How can a nanobody grip a surface where hydrocarbon, hydroxyl groups and charges lie side by side? The target, a DUF1652 domain-containing protein from Pseudomonas, offers helices and loops with just this mixture. Covering its nonpolar groups releases water, but any polar group buried with them needs a new partner. Every structure and outcome here is computed, and none comes from a binding experiment.

Target sequence: MFLSALELRNIIESSFLPKRCQCTLSPDLSMTIKVYSDRKTDHLDLMVTGINAKHLNGCREINDLIAELRVDMQNKAEVQTLHPDRKAL

Starting nanobody: QVQLQESGGGLVQPGGSLRLSCAASGSTSGILNMGWYRQAPGKQRELVAAIDDGGSAGYADSVKGRFTISRDNAKNTVYLQMNSLKPEDTAVYYCTAFDRSSLHLYWGQGTQVTVSS

The two are predicted to dock like this:
Amino acid sequence: MFLSALELRNIIESSFLPKRCQCTLSPDLSMTIKVYSDRKTDHLDLMVTGINAKHLNGCREINDLIAELRVDMQNKAEVQTLHPDRKAL
Amino acid sequence: QVQLQESGGGLVQPGGSLRLSCAASGSTSGILNMGWYRQAPGKQRELVAAIDDGGSAGYADSVKGRFTISRDNAKNTVYLQMNSLKPEDTAVYYCTAFDRSSLHLYWGQGTQVTVSS
Repeated sequence: MFLSALELRNIIESSFLPKRCQCTLSPDLSMTIKVYSDRKTDHLDLMVTGINAKHLNGCREINDLIAELRVDMQNKAEVQTLHPDRKAL
Repeated sequence: QVQLQESGGGLVQPGGSLRLSCAASGSTSGILNMGWYRQAPGKQRELVAAIDDGGSAGYADSVKGRFTISRDNAKNTVYLQMNSLKPEDTAVYYCTAFDRSSLHLYWGQGTQVTVSS
């Protein structure tokens, strides 16, 4: 399945509702995801940078990412830079 | 394969109240959140309120304190209680459900809310 940058962003952002989520994609397909707290306008519950979007081209890969991000948010994980293992699934 | 059925729209005077309902049917076990968007003529569609499967709710700034979203998980139904309605709230209101298994945001057909004296 081939997804446009807009489609990928919409999927990820909608999956985090009601929380506001900002998904941005750089020209080299490096992705940043910010999930904001509903209780504090600019407070982040989650920020992940350096996600390799080149491998996010199917339902399995995108679901795995969303599940991982939701677990990280539940555990109140610190912001993380790109993890090399994310692209090998 | 999620179907959404809205009800409860109508005509109401400023300061009045309406309660919108939306029932989800079909393959509903993967729904992560449900919510409401609205679109006024000539304007972009905007998020009004959403609620996740754990019951956490969020609201647009323009409706905070006036609107309340709630859900009945057993019925896969979401409600929007709309109080202190203003002419600016006039729009078509769309129910949504995000389903993780399909990675799709499903939309209802919309219900008209008109606030006018």

Residues are numbered sequentially along each chain, without an antibody numbering scheme. Each trial mutates the nanobody and is compared with the parent sequence, the best design up to that point.

At the outset, CDR1 residue N33 hydrogen-bonds to the target backbone at S14 and L17. CDR2 faces target P18, while CDR3 lies against the helical surface around target I11 and N63.

## Trial 1

What does G58D+F98L do to the starting design?

Prediction: Binding is sharply reduced. In the parent sequence, F98 in CDR3 covers target I11, S14 and S15, and G58 in CDR2 grazes target P18. The variant cannot be placed reliably, so its contacts are unknown. Leucine may cover too little surface, or the new charge may be poorly tolerated.

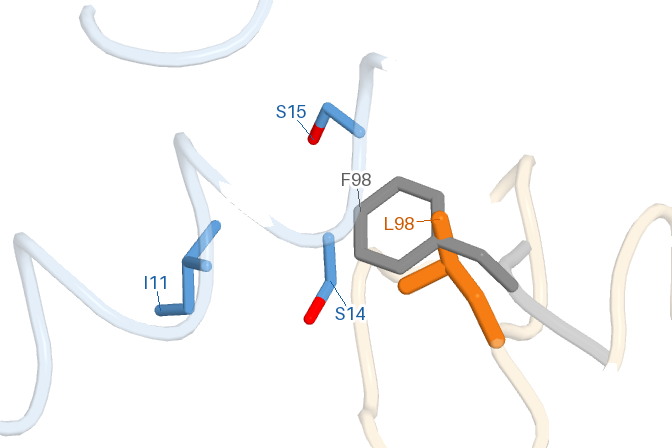
F98L near target I11, S14 and S15, with the old side chain gray, the new one orange and target residues blue. Dashes in these pictures mark polar contacts in a single prediction; the text goes by what most predictions agree on, which may be fewer bonds.

## Trial 2

How does S56M+F98Q compare?

Prediction: The pair is computed to be unfavorable. M56 in CDR2 rests on target P18 and K19, where serine only skimmed P18. Q98 hydrogen-bonds to target S15 and the I11 backbone, but binder N33 loses its bond to the target L17 backbone. The new bonds may not repay the loss of the ring.

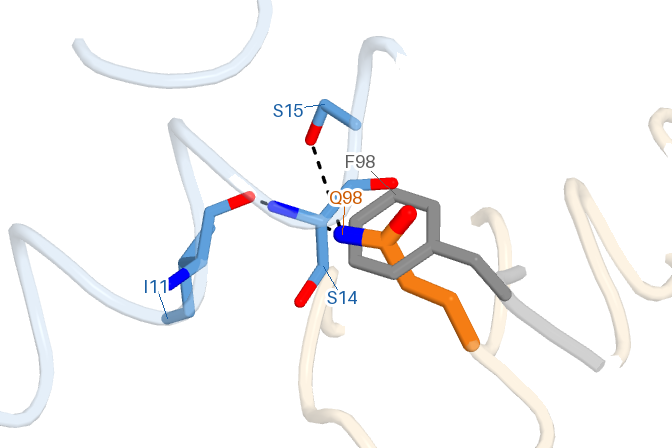
F98Q beside target I11, S14 and S15.

## Trial 3

What follows from D52Y+D53E in CDR2?

Prediction: There is a large predicted loss. D52 originally sits against target P18, and D53 just reaches target R70. No dependable complex emerges for the variant. Both side chains grow, so crowding is a possible cause.

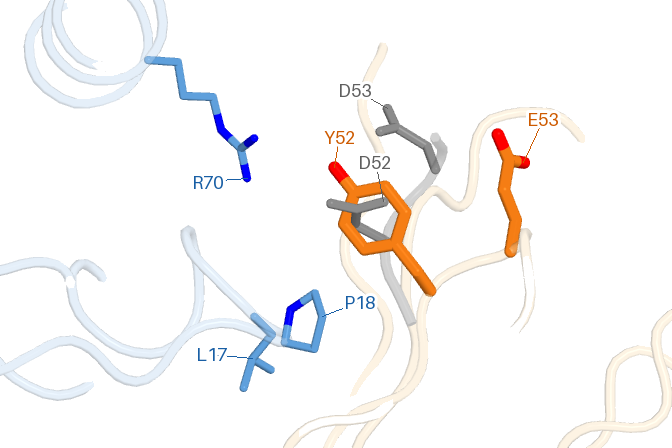
D52Y+D53E with target L17, P18 and R70.

## Trial 4

How do the tyrosines of L32Y+A57Y fare?

Prediction: Predicted affinity is much lower. L32 in CDR1 leans on target R70, whereas Y32 only brushes target S15, L17 and R70. Position 57 stays marginal to target P18. Binder R100 also ends up near R70, so repulsion may compound the looser fit.

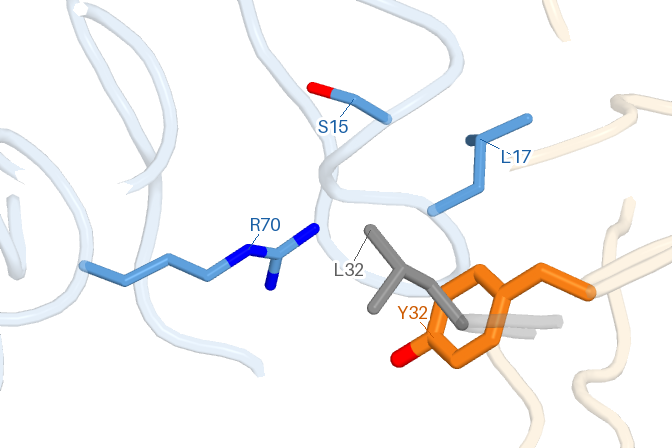
L32Y among target S15, L17 and R70.

## Trial 5

What is the effect of S56F+A57T?

Prediction: Predicted binding is improved, and both mutations enter the parent sequence. These CDR2 positions make only glancing contact with target P18, before and after, so the contacts do not explain the gain.

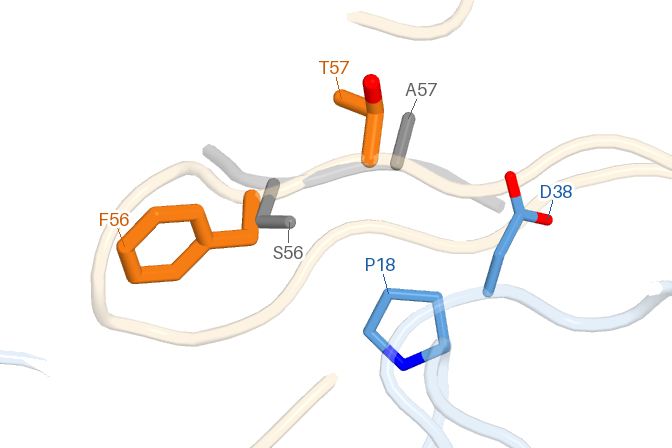
S56F+A57T near target P18 and D38.

## Trial 6

Where does F56L+F98H+S101N lead?

Prediction: The combination is predicted to be strongly deleterious. L56 makes fuller contact than F56, lying on target P18 and K19, and N101 in CDR3 remains peripheral, near target C59 and N63. H98 hydrogen-bonds to target S14 and still meets S15, but gives up I11. A polar ring may be a poor substitute beside that isoleucine.

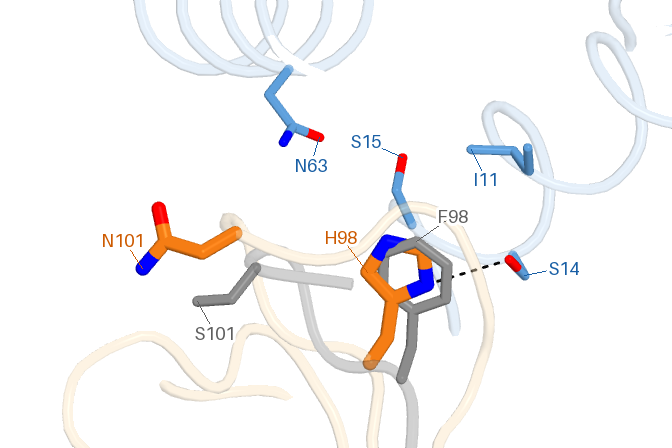
F98H+S101N with target I11, S14, S15 and N63.

## Trial 7

What happens with F56S+G58S+L103W?

Prediction: The set is computed to be highly unfavorable, and its binding geometry is uncertain. The serines replace residues at the fringe of target P18. L103 in CDR3 nestles against target I11, C59 and I62, where tryptophan may be too bulky, though the other mutations could contribute.

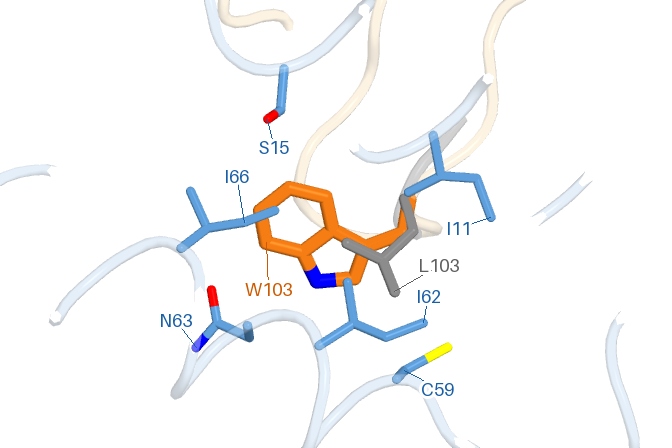
L103W with target I11, S15, C59, I62, N63 and I66.

## Trial 8

How does the interface respond to L32N+F56P+L103E?

Prediction: Predicted affinity falls steeply, and no trustworthy pose remains. The mutations remove the leucines facing target R70 and the I11, C59 and I62 patch. Burying glutamate on that nonpolar patch would be costly, and proline could distort CDR2, but these effects cannot be separated.

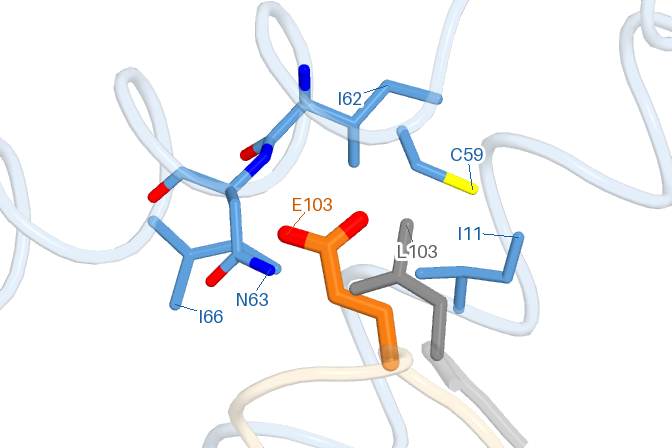
L103E, laid onto the parent's pose, with target I11, C59, I62, N63 and I66.

## Trial 9

What does F56R+T57L bring to CDR2?

Prediction: The result is a predicted loss. Position 57 still only skims target P18. Compared with phenylalanine, R56 lies more fully on target P18 and K19, but its positive charge approaches the lysine's. Repulsion plausibly outweighs the added contact.

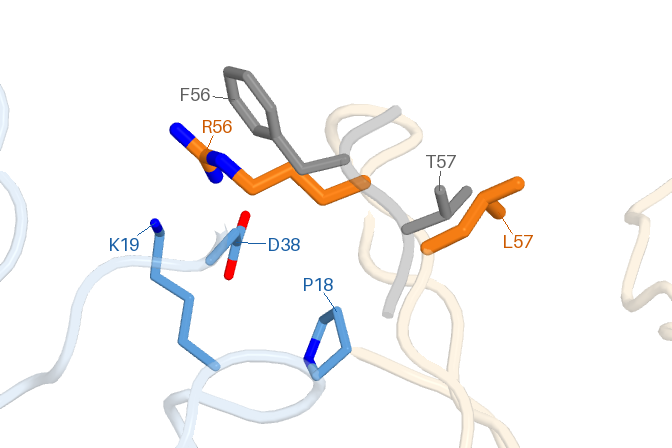
F56R+T57L beside target P18, K19 and D38.

## Trial 10

What comes of D52N+D53W?

Prediction: Predicted binding is greatly reduced, with no reliable placement of the variant. In the current parent sequence, D52 contacts target P18 and D53 forms a salt bridge with target R70, which tryptophan cannot make. Charge may not be the whole explanation, since the variant in trial 3 kept an acid at 53 and also fared poorly.

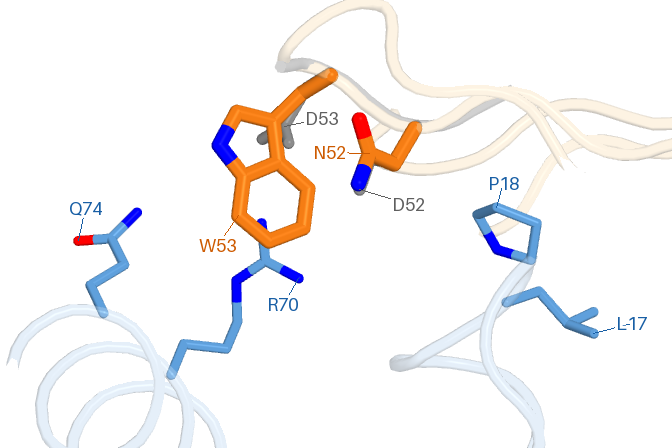
D52N+D53W, laid onto the parent's pose, with target L17, P18, R70 and Q74.

## Trial 11

How does I51W+G58V+S101Q perform?

Prediction: The set is predicted to be roughly neutral and is not carried forward. V58 settles against target P18 and R39, gaining contact over glycine. W51 in CDR2 and Q101 in CDR3 stay at the margins, like the residues they replace. Position 58 therefore appears to have room for a small nonpolar side chain.

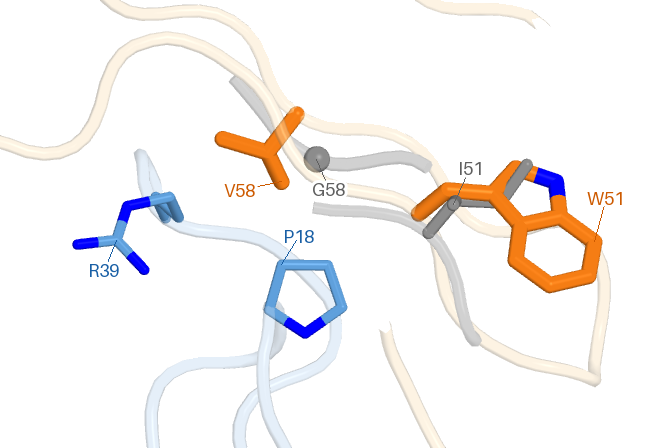
G58V+I51W near target P18 and R39.

## Trial 12

What changes with I51M+L103V?

Prediction: Predicted affinity is higher, and this becomes the parent sequence. Position 51 remains marginal to target P18. V103 keeps leucine's contacts with target C59 and I62 and trades I11 for N63, while binder F98 now reaches target I66. The shorter side chain may let CDR3 seat better, although M51 could also contribute.

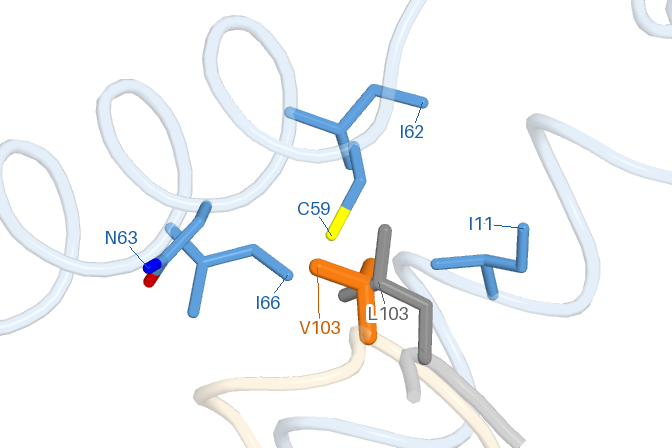
L103V with target I11, C59, I62, N63 and I66.

## Trial 13

What does D99S+R100L+L105M do in CDR3?

Prediction: The trio is computed to be favorable, and all three mutations are kept. R100 had only slight contact with target N63. L100 hydrogen-bonds to it through the backbone and lies against both N63 and target I66, although binder F98 loses its I66 contact. Position 99 has no persistent target partner, and 105 stays on target S14. Leucine's fit to the helix is a plausible source of the gain, but it is not tested alone.

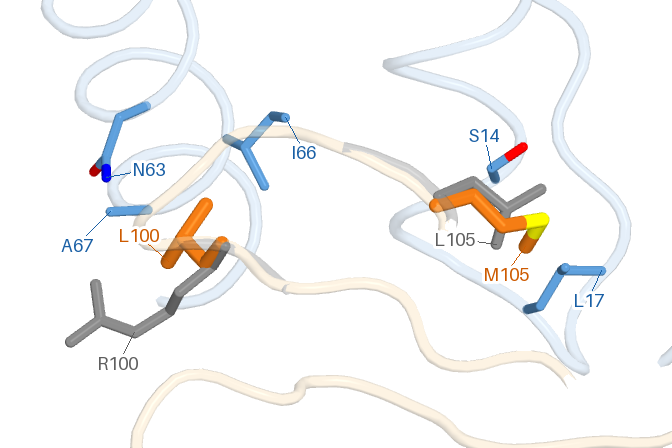
R100L+L105M with target S14, L17, N63, I66 and A67.

## Trial 14

How does L32R+T57N measure up?

Prediction: A large predicted loss results. Like leucine, R32 rests on target R70, but it brings two positive charges together. N57 grazes target P18 much as threonine does, which makes repulsion at 32 the likelier explanation.

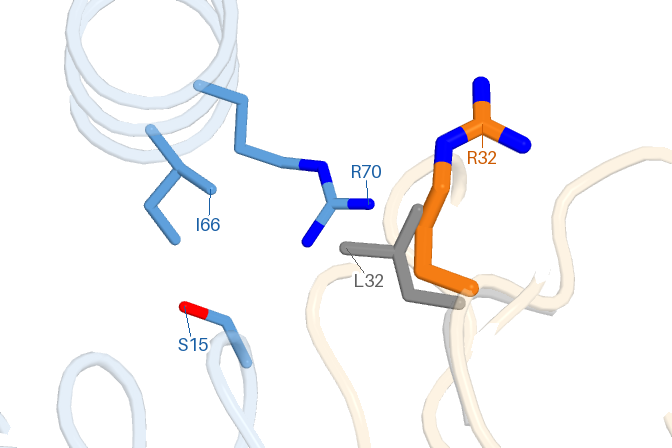
L32R beside target S15, I66 and R70.

## Trial 15

What is expected of N33W+A50L+F56Q?

Prediction: Predicted binding is severely reduced, and the variant's pose is unresolved. In the parent sequence, N33 hydrogen-bonds to the target backbone at S14, S15 and L17. A50 in CDR2 sits on target P18, and F56 by now covers target P18, K19 and D38. Tryptophan cannot reproduce the amide's bonding pattern, and leucine may crowd the proline.

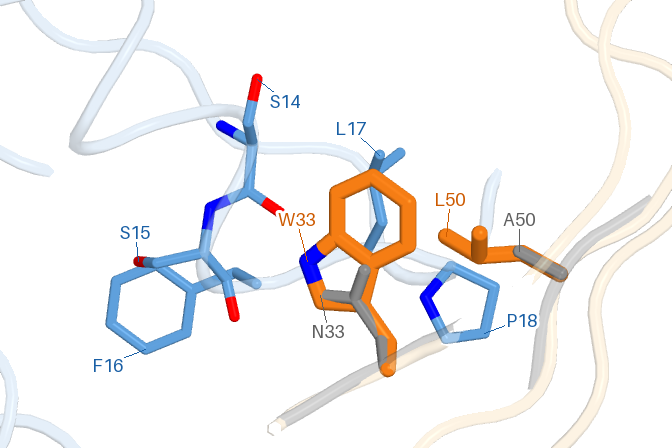
N33W+A50L, laid onto the parent's pose, with target S14, S15, F16, L17 and P18.

## Trial 16

Where does F56E+F98N leave the design?

Prediction: The pair is predicted to be highly deleterious. E56 forms a salt bridge with target K19 but leaves D38. N98 hydrogen-bonds to target S14 but no longer covers I11. Elsewhere, binder L32 and V103 pick up target S15 and I11, while binder L47, L100 and V103 lose target R39, I66 and N63, respectively. The new polar bonds apparently cannot make up for two aromatic rings and the shifted fit.

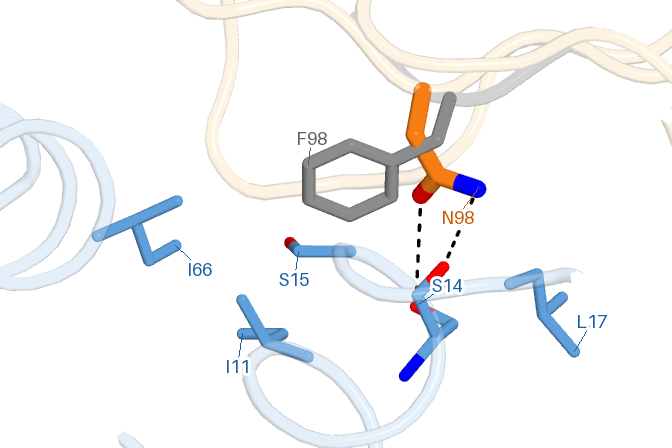
F98N with target I11, S14, S15, L17 and I66.

## Trial 17

What is the outcome of L32W+G58D?

Prediction: Predicted affinity is far lower. W32 keeps leucine's contact with target R70. Where glycine only skimmed target P18, D58 puts a negative charge near target D38. That repulsion could also have operated in trial 1, though the bulk of tryptophan may matter here too.

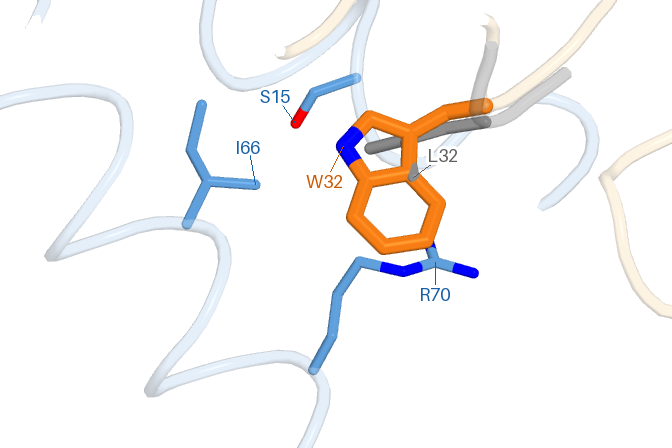
L32W near target S15, I66 and R70.

## What the target asks of a binder

The best design comes from trial 13 and carries I51M+S56F+A57T+D99S+R100L+L103V+L105M. Its interface is modelled with confidence, and its predicted binding is much better than that of the starting nanobody.

Final nanobody: QVQLQESGGGLVQPGGSLRLSCAASGSTSGILNMGWYRQAPGKQRELVAAMDDGGFTGYADSVKGRFTISRDNAKNTVYLQMNSLKPEDTAVYYCTAFSLSSVHMYWGQGTQVTVSS

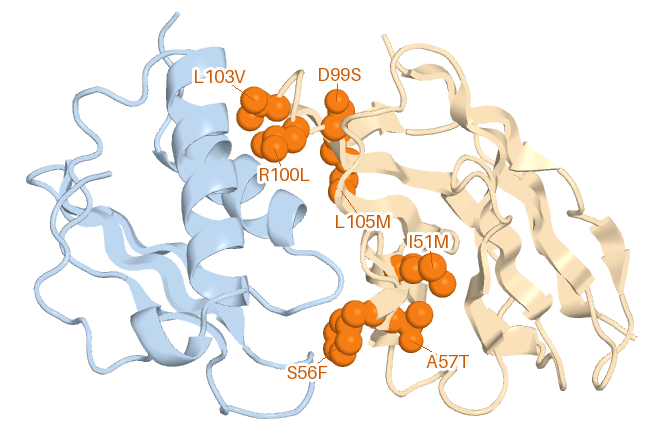
The final complex, with the target pale blue, the binder pale orange and side chains that differ from the start as orange spheres.

Because mutations always come in groups, the preferences at single positions are inferences. On the helices, the predictions favor nonpolar CDR3 side chains: phenylalanine at 98 over target I11, S14 and S15, leucine at 100 against target N63 and I66, and a compact valine at 103 against target C59, I62 and N63. Methionine at 105 adds contact with target S14.

Around the target loops, they favor keeping the N33 amide for its backbone hydrogen bonds, A50 and D52 against target P18, and phenylalanine at 56 across target P18, K19 and D38. Framework residues L47 and D61 meet target R39 and K40. At target R70, the favored arrangement is leucine at 32 with a salt bridge from aspartate at 53.

The predictions disfavor positive charge at 32 or 56, near target R70 and K19, and negative charge at 58, near target D38. They also argue against bulky or charged residues at 103 and against enlarging the residues at 32, 33, 50, 52 and 53. Every variant that replaces F98 has lower predicted affinity, even when it gains hydrogen bonds there.